Client: Which surface of the target does this nanobody cover?

Consultant: The target is a DUF3942 family protein from Bacillus. The nanobody lies across several strands and their neighboring loops and reaches a helix, covering a mix of hydrophobic and charged side chains. All structures and binding changes here are computed from modelled interfaces, not measured.

Client: The target sequence is: MSKLDQFIERAKAYVVTDVEEKALREKYKEVIMSTMQKIRDGLKQVEGYDYHVDAEETYSNLTLHDKKVVIMIDSVKNHITVYENSDIIDEIILKEGHLFSTKHEQIFTEDILVDYLNETFKGIIG

The starting nanobody is: EVQLLESGGGEVQPGGSLRLSCAASGFTISDYFMSWYRQAPGKQREWVSVILTPGSTYYAESVKGRFTISRDNAKNTLYLQMSSLRAEDTAVYYCAKGEGPKKKIVGYWGQGTLVTVKP

Computed backbone of the complex, before any changes:
């Protein structure tokens, strides 16, 4: 393999990594950010009380009272981590163009996110 | 101009402690997500810890309970207090600034500081 061929292979690896990072960010917005935006919009009418919502492109937070679910992207490893307070409850990867829950071994969806929210907050909201 | 200058690395025995510092200039660290990453020889750079703008902190599972991220806003300096160090903690440690407010994606890296935990 020539020096040029070796350079081309390294450049291809870089280009593929950039595509994967952009795809992860896009899927985060489509699934996670969109869900958090619906929650923010639904709770918007309840001002200055014991809750907080962040619905950002690479970071999400729902805090009710003393419990929270936080979701953050790690673009270096190309994964997403879901936290209950400070504890990891799922790690999500990009698999075949979809967000994939490693805990549930299936496509990560709004419904799975809502299941996490229901479990975390059931002591507060029922 | 954004600058991140790490210091505090060195050699330490297993079980020892080190405090890493990252002096920031060109921006206010409390306005951004600030992180520590590390890269061991022959491995991919990995996330270690983050402090969010309101002050909440999160850790990689491998360092949770042993490392503490903090900041001194008056000195515009980020810290990583490392304790109970292990051989697998040997790496170059990098300070990282988010690319924008409330953005987890790294926009700027420091030069790194080497931590060596002797076997």
């Amino acid at each position: 393999m020539s020096k040029l061929d070796q350079f081309i292979e390294r450049a291809k690896a870089y280009v593929v990594t950039d595509v994967e990072e952009k795809a992860l960010r896009e899927k985060y917005k489509e699934v996670i950010m969109s869900t958090m935006q619906k929650i923010r919009d639904g709770l918007k009418q309840v001002e200055g009380y014991d809750y907080h919502v962040d619905a950002e492109e690479t970071y999400s937070n729902l805090t009710l009272h003393d419990k929270k679910v936080v979701i953050m992207i790690d673009s270096v490893k190309n994964h997403i981590t879901v936290y209950e307070n400070s504890d990891i409850i799922d790690e999500i990867i990009l698999k075949e163009g979809h967000l994939f829950s490693t805990k549930h071994e299936q496509i990560f969806t709004e419904d799975i996110l809502v299941d996490y929210l229901n479990e975390t907050f059931k002591g507060i909201i029922g | 101009e954004v600058q991140l200058l790490e210091s505090g690395g060195g050699e330490v025995q297993p079980g020892g402690s080190l405090r890493l510092s990252c002096a920031a200039s060109g921006f206010t660290i409390s306005d951004y997500f600030m992180s520590w990453y590390r890269q061991a020889p022959g491995k991919q750079r990995e996330w270690v810890s983050v402090i969010l703008t309101p002050g909440s902190t999160y850790y990689a599972e491998s360092v949770k309970g042993r490392f503490t991220i903090s900041r001194d806003n008056a000195k515009n300096t980020l810290y990583l207090q490392m304790s109970s160090l292990r051989a697998e903690d040997t790496a170059v440690y990098y300070c990282a600034k988010g690319e924008g407010p409330k953005k987890k994606i790294v926009g700027y890296w420091g030069q790194g500081t080497l931590v060596t935990v002797k076997p």

Numbering runs sequentially along each chain, with no antibody scheme. How does the binder mutation Y58W fare?

Consultant: Predicted affinity falls sharply. In the starting design, Tyr58 of CDR2 hydrogen-bonds to the target's Lys68 and rests against its Val70, Met72 and Tyr83. The tryptophan variant has no reliably modelled binding position, so poor accommodation of the larger ring is only a guess.

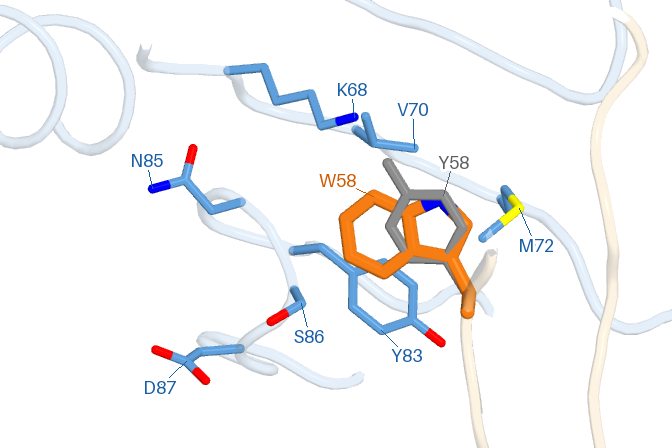
Y58W overlaid on the earlier pose near target Lys68, Val70, Met72 and Tyr83, with the old side chain gray, the new one orange and target residues blue. Only one of the repeated predictions is pictured each time, with dashes for its possible hydrogen bonds; the text goes by what most predictions agree on, which may be fewer bonds.

Client: What about Y58L?

Consultant: It too is predicted to weaken binding greatly. Leucine is hydrophobic, but lacks tyrosine's aromatic ring and hydrogen-bonding hydroxyl. The variant's placement is too uncertain to describe new contacts, and the starting design remains the current lead.

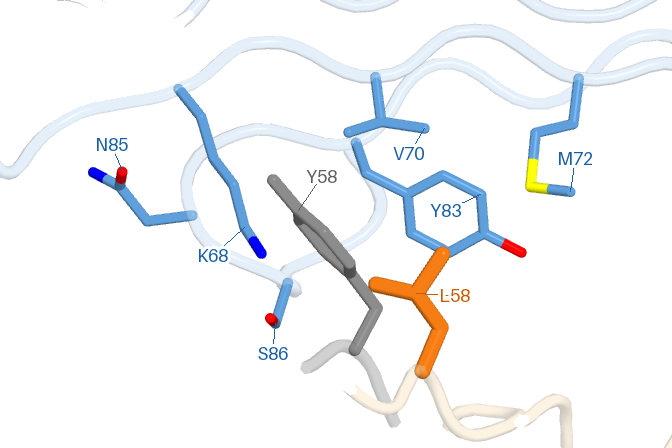
Y58L beside target Lys68, Val70, Met72 and Tyr83.

Client: And K104S, in CDR3?

Consultant: Predicted affinity rises substantially, making this the current lead. The binder's Lys104 lies against target Met72 and Ile73, hydrogen-bonds to the Ile73 backbone, and uses its own backbone to bond to target Thr58. Serine keeps those bonds and the Met72 contact, and adds hydrogen bonds to the side chain and backbone of Thr58. A short hydroxyl-bearing side chain seems to suit these nearby polar groups.

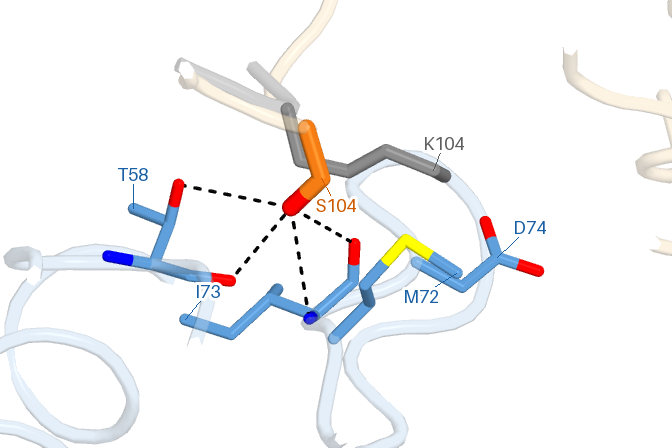
K104S among target Thr58, Met72, Ile73 and Asp74.

Client: With that serine in place, what does K102H do?

Consultant: It is predicted to be very damaging. Lys102 in CDR3 forms a salt bridge with target Asp54 and touches Glu56. Histidine keeps the Glu56 contact but loses the bridge, plausibly because it is shorter and mostly uncharged. A new contact between binder Ile105 and target Glu21 does not compensate.

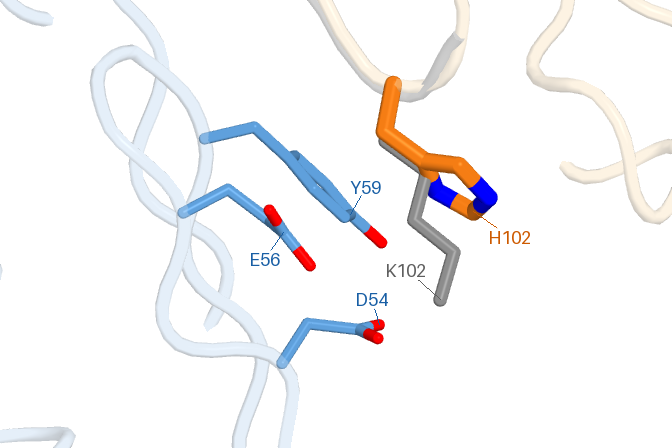
K102H near target Asp54, Glu56 and Tyr59.

Client: How does Y58I compare with the current lead?

Consultant: Predicted affinity drops steeply. Here the binder's Tyr58 bonds to target Lys68 and touches Val70, Met72, Tyr83 and Ser86. Isoleucine retains only Tyr83, suggesting that its short side chain, branched close to the backbone, cannot span the patch.

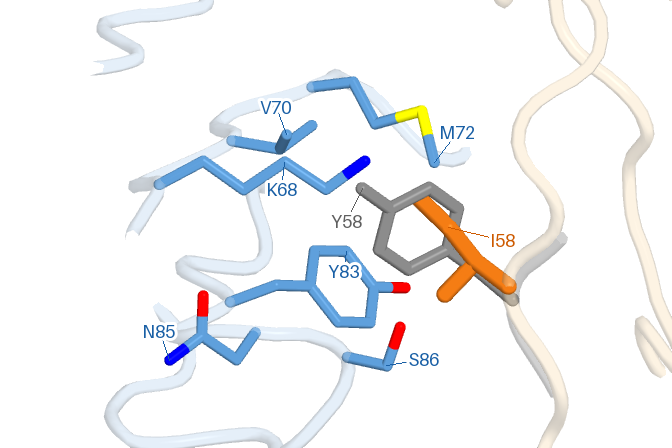
Y58I with target Lys68, Val70, Met72, Tyr83 and Ser86.

Client: What happens with S104I?

Consultant: This mutation is predicted to weaken binding. Isoleucine keeps the bond from its own backbone to target Thr58 and nestles against Thr58, Met72 and Ile73. Serine's other hydrogen bonds to Thr58 and Ile73 are gone, though. The likely problem is a bulky, nonpolar side chain sitting beside polar groups that it cannot satisfy.

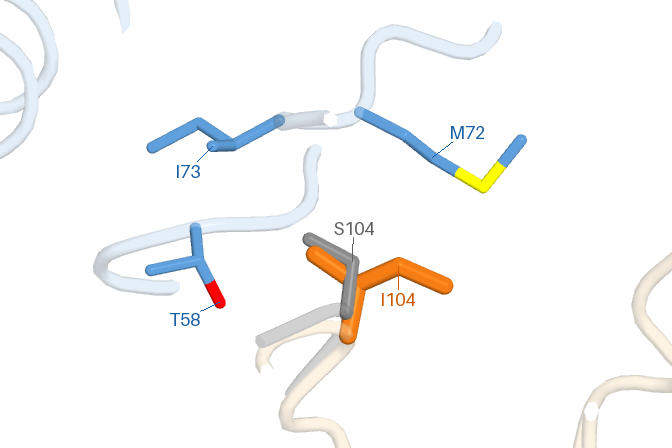
S104I next to target Thr58, Met72 and Ile73.

Client: And Y58W, now alongside the binder's Ser104?

Consultant: Again there is a large fall in predicted affinity. Tryptophan touches target Lys68, Val70, Tyr83, Asn85 and Ser86, and binder Trp47 gains contact with Tyr83. However, tyrosine's hydrogen bond to Lys68 and its Met72 contact disappear. A broad ring can apparently touch plenty of surface without fitting it well.

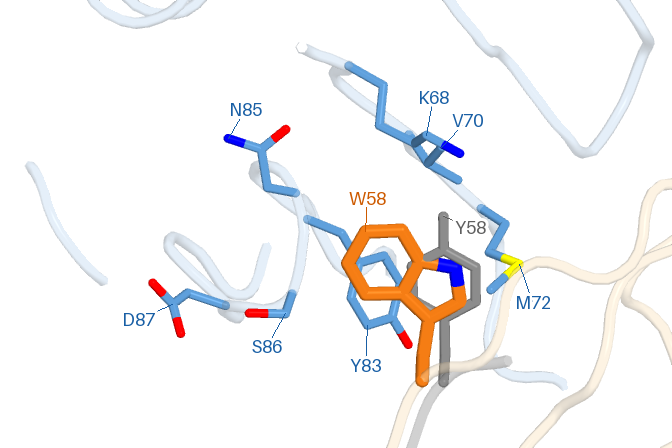
Y58W among target Lys68, Val70, Met72, Tyr83, Asn85 and Ser86.

Client: Over in CDR1, how does F33I do?

Consultant: It is predicted to be severely damaging. The binder's Phe33 leans on target Tyr59, one aromatic side chain against another. The isoleucine variant cannot be placed on the target with any certainty, so its contacts are unknown. A reasonable inference is that Tyr59 favors a flat ring as its partner, and that being hydrophobic is not enough here.

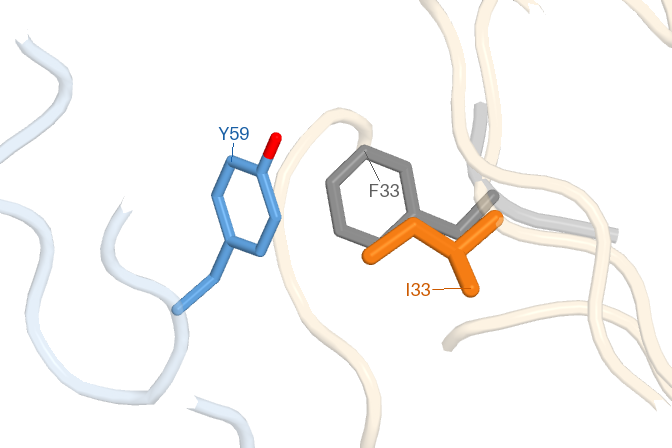
F33I beside target Tyr59.

Client: What does K102P do?

Consultant: Binding is predicted to weaken markedly. Proline has no positive charge to replace lysine's salt bridge with target Asp54, and its ring restricts the backbone, which could reshape CDR3. No dependable complex emerges for this variant, so those possibilities cannot be separated. Both proline and histidine fit the idea that this position needs a long, positive side chain.

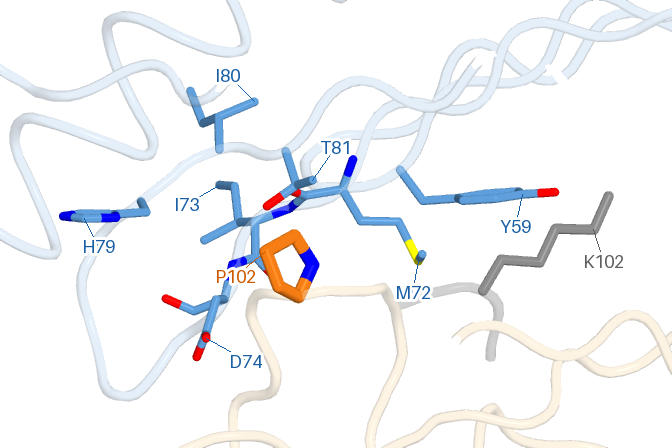
K102P overlaid on the earlier pose, with target Tyr59, Met72, Ile73, Asp74 and His79.

Client: And the neighboring mutation, K103S?

Consultant: That one is predicted to be advantageous, and it joins K104S in the current lead. Lys103 of CDR3 forms a salt bridge with target Glu57, whereas serine only grazes target Thr58. Elsewhere, Glu61 in the binder's framework comes into contact with target Ile88. These contacts do not readily explain the gain. Perhaps the smaller residue lets the binder settle differently, and the salt bridge is worth little to begin with.

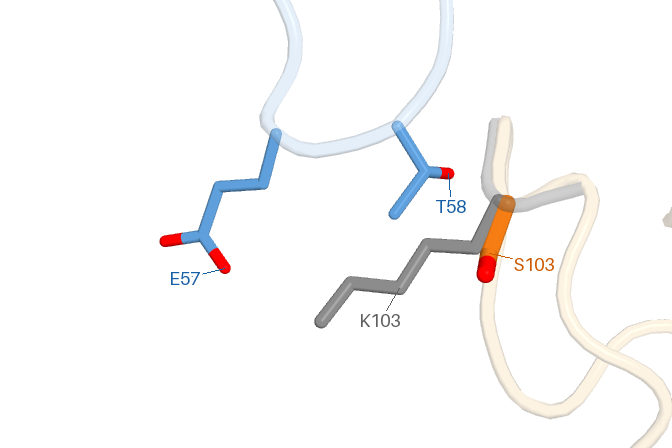
K103S near target Glu57 and Thr58.

Client: What is the effect of P54D, in CDR2?

Consultant: Predicted affinity rises, so the current lead now carries P54D, K103S and K104S. Neither proline nor aspartate at this binder position makes a persistent contact with the target. The changes are indirect: binder Lys102 now touches target Tyr59, while binder Ser56 loses its hydrogen bond to target Lys68. A more flexible loop or the added negative charge might help, but the contacts leave the cause open.

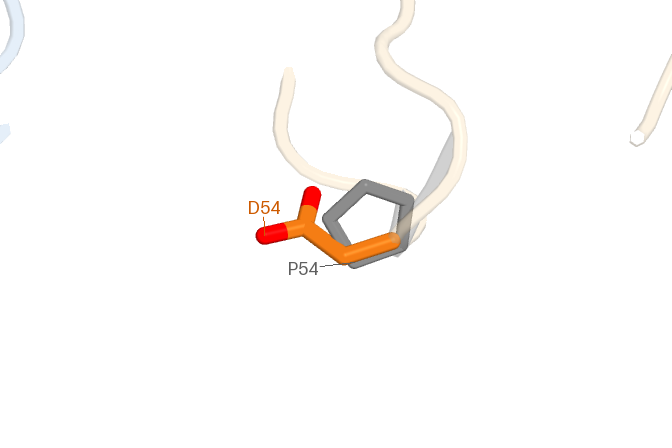
P54D on the binder, with no target residue close enough to be drawn.

Client: How does Y58L behave in this background?

Consultant: Here it is predicted to be tolerated, with about the same affinity, and the current lead keeps its tyrosine. That tyrosine now touches target Val70, Met72, Tyr83 and Ser86 without bonding to Lys68, and leucine holds on to just Tyr83 and Ser86. Meanwhile binder Phe33 reaches target Met72, binder Asp54 forms a salt bridge with target Lys68, and binder Ile105 meets target Arg25, although binder Lys102 leaves target Tyr59. The new contacts may make up for the missing ring, which would explain why the same mutation costs so much more in the starting design.

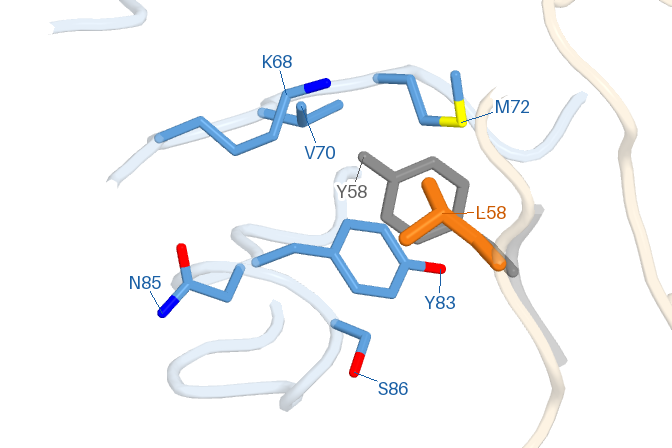
Y58L with target Lys68, Val70, Met72, Tyr83 and Ser86.

Client: What about L52Q?

Consultant: Predicted affinity falls. Leu52 in CDR2 sits against target Tyr59, and glutamine keeps that contact while adding a hydrogen bond to it. Binder Val50 also touches target Met72, and binder Ser56 bonds to target Lys68 again. On the other side, binder Tyr58 loses target Ser86 and binder Lys102 loses target Tyr59. Taking a polar amide out of water has a cost, and the new bond may not repay it, so leucine seems the better neighbor for this ring.

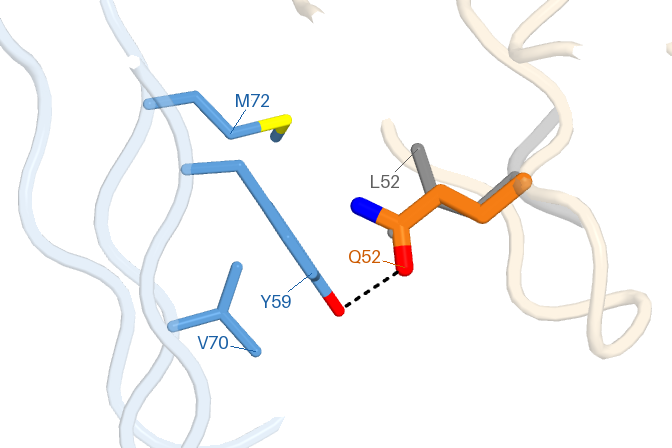
L52Q near target Tyr59, Val70 and Met72.

Client: And S104K, which puts the original lysine back?

Consultant: Predicted affinity is essentially unchanged, and serine stays in the current lead. Lysine lies along target Met72 and Asp74 without serine's hydrogen bonds to Thr58 and Ile73, and binder Ile105 picks up target Arg25. The contacts do not explain why losing those bonds costs so little. Serine's large advantage in the starting design appears to depend on the surrounding sequence, which now differs at binder positions 54 and 103.

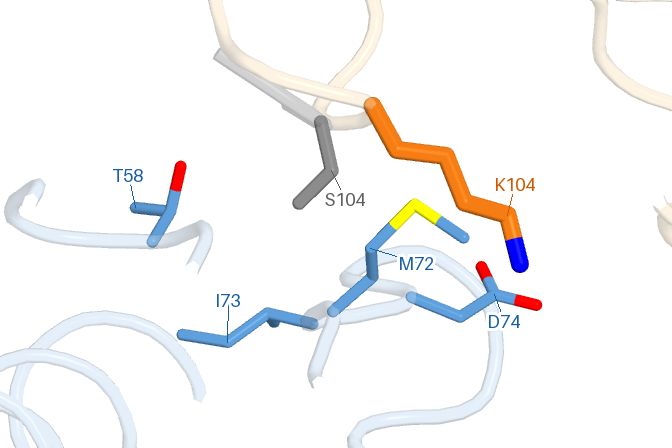
S104K among target Thr58, Met72, Ile73 and Asp74.

Client: How does S104N compare?

Consultant: The variant is predicted to bind more weakly. Asparagine keeps the contact with target Met72 but none of serine's hydrogen bonds to Thr58 or Ile73, while binder Ile105 again meets target Arg25. Since lysine gives up the same bonds without a clear penalty, their loss cannot be the whole reason. Possibly the short amide fits awkwardly where a flexible lysine can extend toward target Asp74.

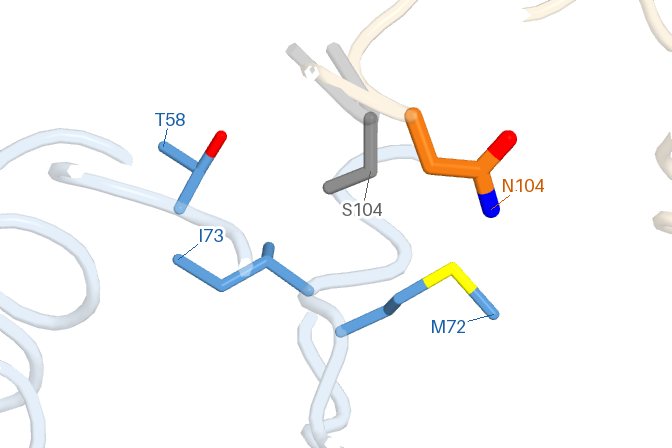
S104N beside target Thr58, Met72 and Ile73.

Client: And S104A?

Consultant: Alanine is predicted to be tolerated, with no clear change either way, so the current lead stands. It preserves the bond from its backbone to target Thr58 and fits against Thr58, Met72 and Ile73, but lacks serine's other hydrogen bonds. In addition, binder Glu46 forms a salt bridge with target Lys77, and binder Val50 and Ile105 touch target Met72 and Arg25, respectively. Its small size and these added contacts may offset the missing hydroxyl.

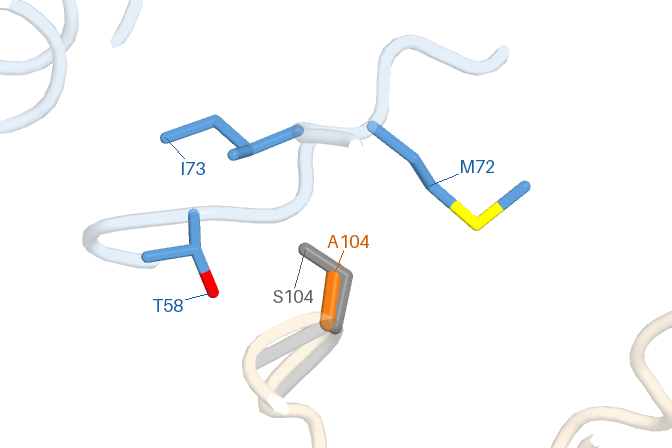
S104A near target Thr58, Met72 and Ile73, with the previous binder overlaid on the new pose.

Client: Which design is best overall?

Consultant: The variant combining P54D, K103S and K104S, whose predicted affinity is far above that of the start and whose interface is modelled with confidence. Its sequence is: EVQLLESGGGEVQPGGSLRLSCAASGFTISDYFMSWYRQAPGKQREWVSVILTDGSTYYAESVKGRFTISRDNAKNTLYLQMSSLRAEDTAVYYCAKGEGPKSSIVGYWGQGTLVTVKP

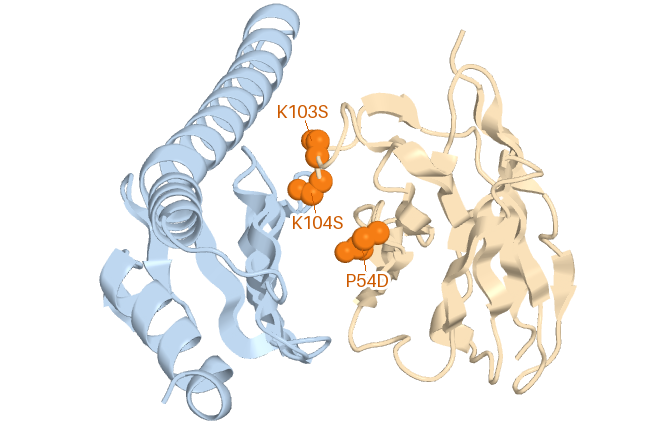
The whole final complex, with the target pale blue, the binder pale orange and the side chains from P54D, K103S and K104S as orange spheres.

Client: So what does this target want from a binder?

Consultant: The predictions favor hydrophobic cover for target Tyr59, with an aromatic ring at binder position 33 and leucine at 52. Tyrosine is the most dependable choice at binder position 58, spanning target Val70, Met72, Tyr83 and Ser86. In CDR3 they favor a positive lysine at 102 facing target Asp54, and a small serine at 104 beside target Thr58 and Ile73, although alanine and lysine do about as well there in the final background. Serine at binder position 103 and aspartate at 54 are also preferred, for less obvious reasons.

Around these, the modelled interface has salt bridges from binder Glu99 to target Arg25 and from binder Lys64 to target Asp87. Binder Ile105 rests on target Thr58, Ile73 and Ser75, and binder Tyr37 and Trp109 on target Val76, though no variant tests their importance.

On the binder, the predictions argue against isoleucine at 33, glutamine at 52, tryptophan or isoleucine at 58, histidine or proline at 102, and isoleucine or asparagine at 104. Leucine at 58 is tolerated in the final background but very damaging in the starting one, so each side chain is best judged together with its neighbors.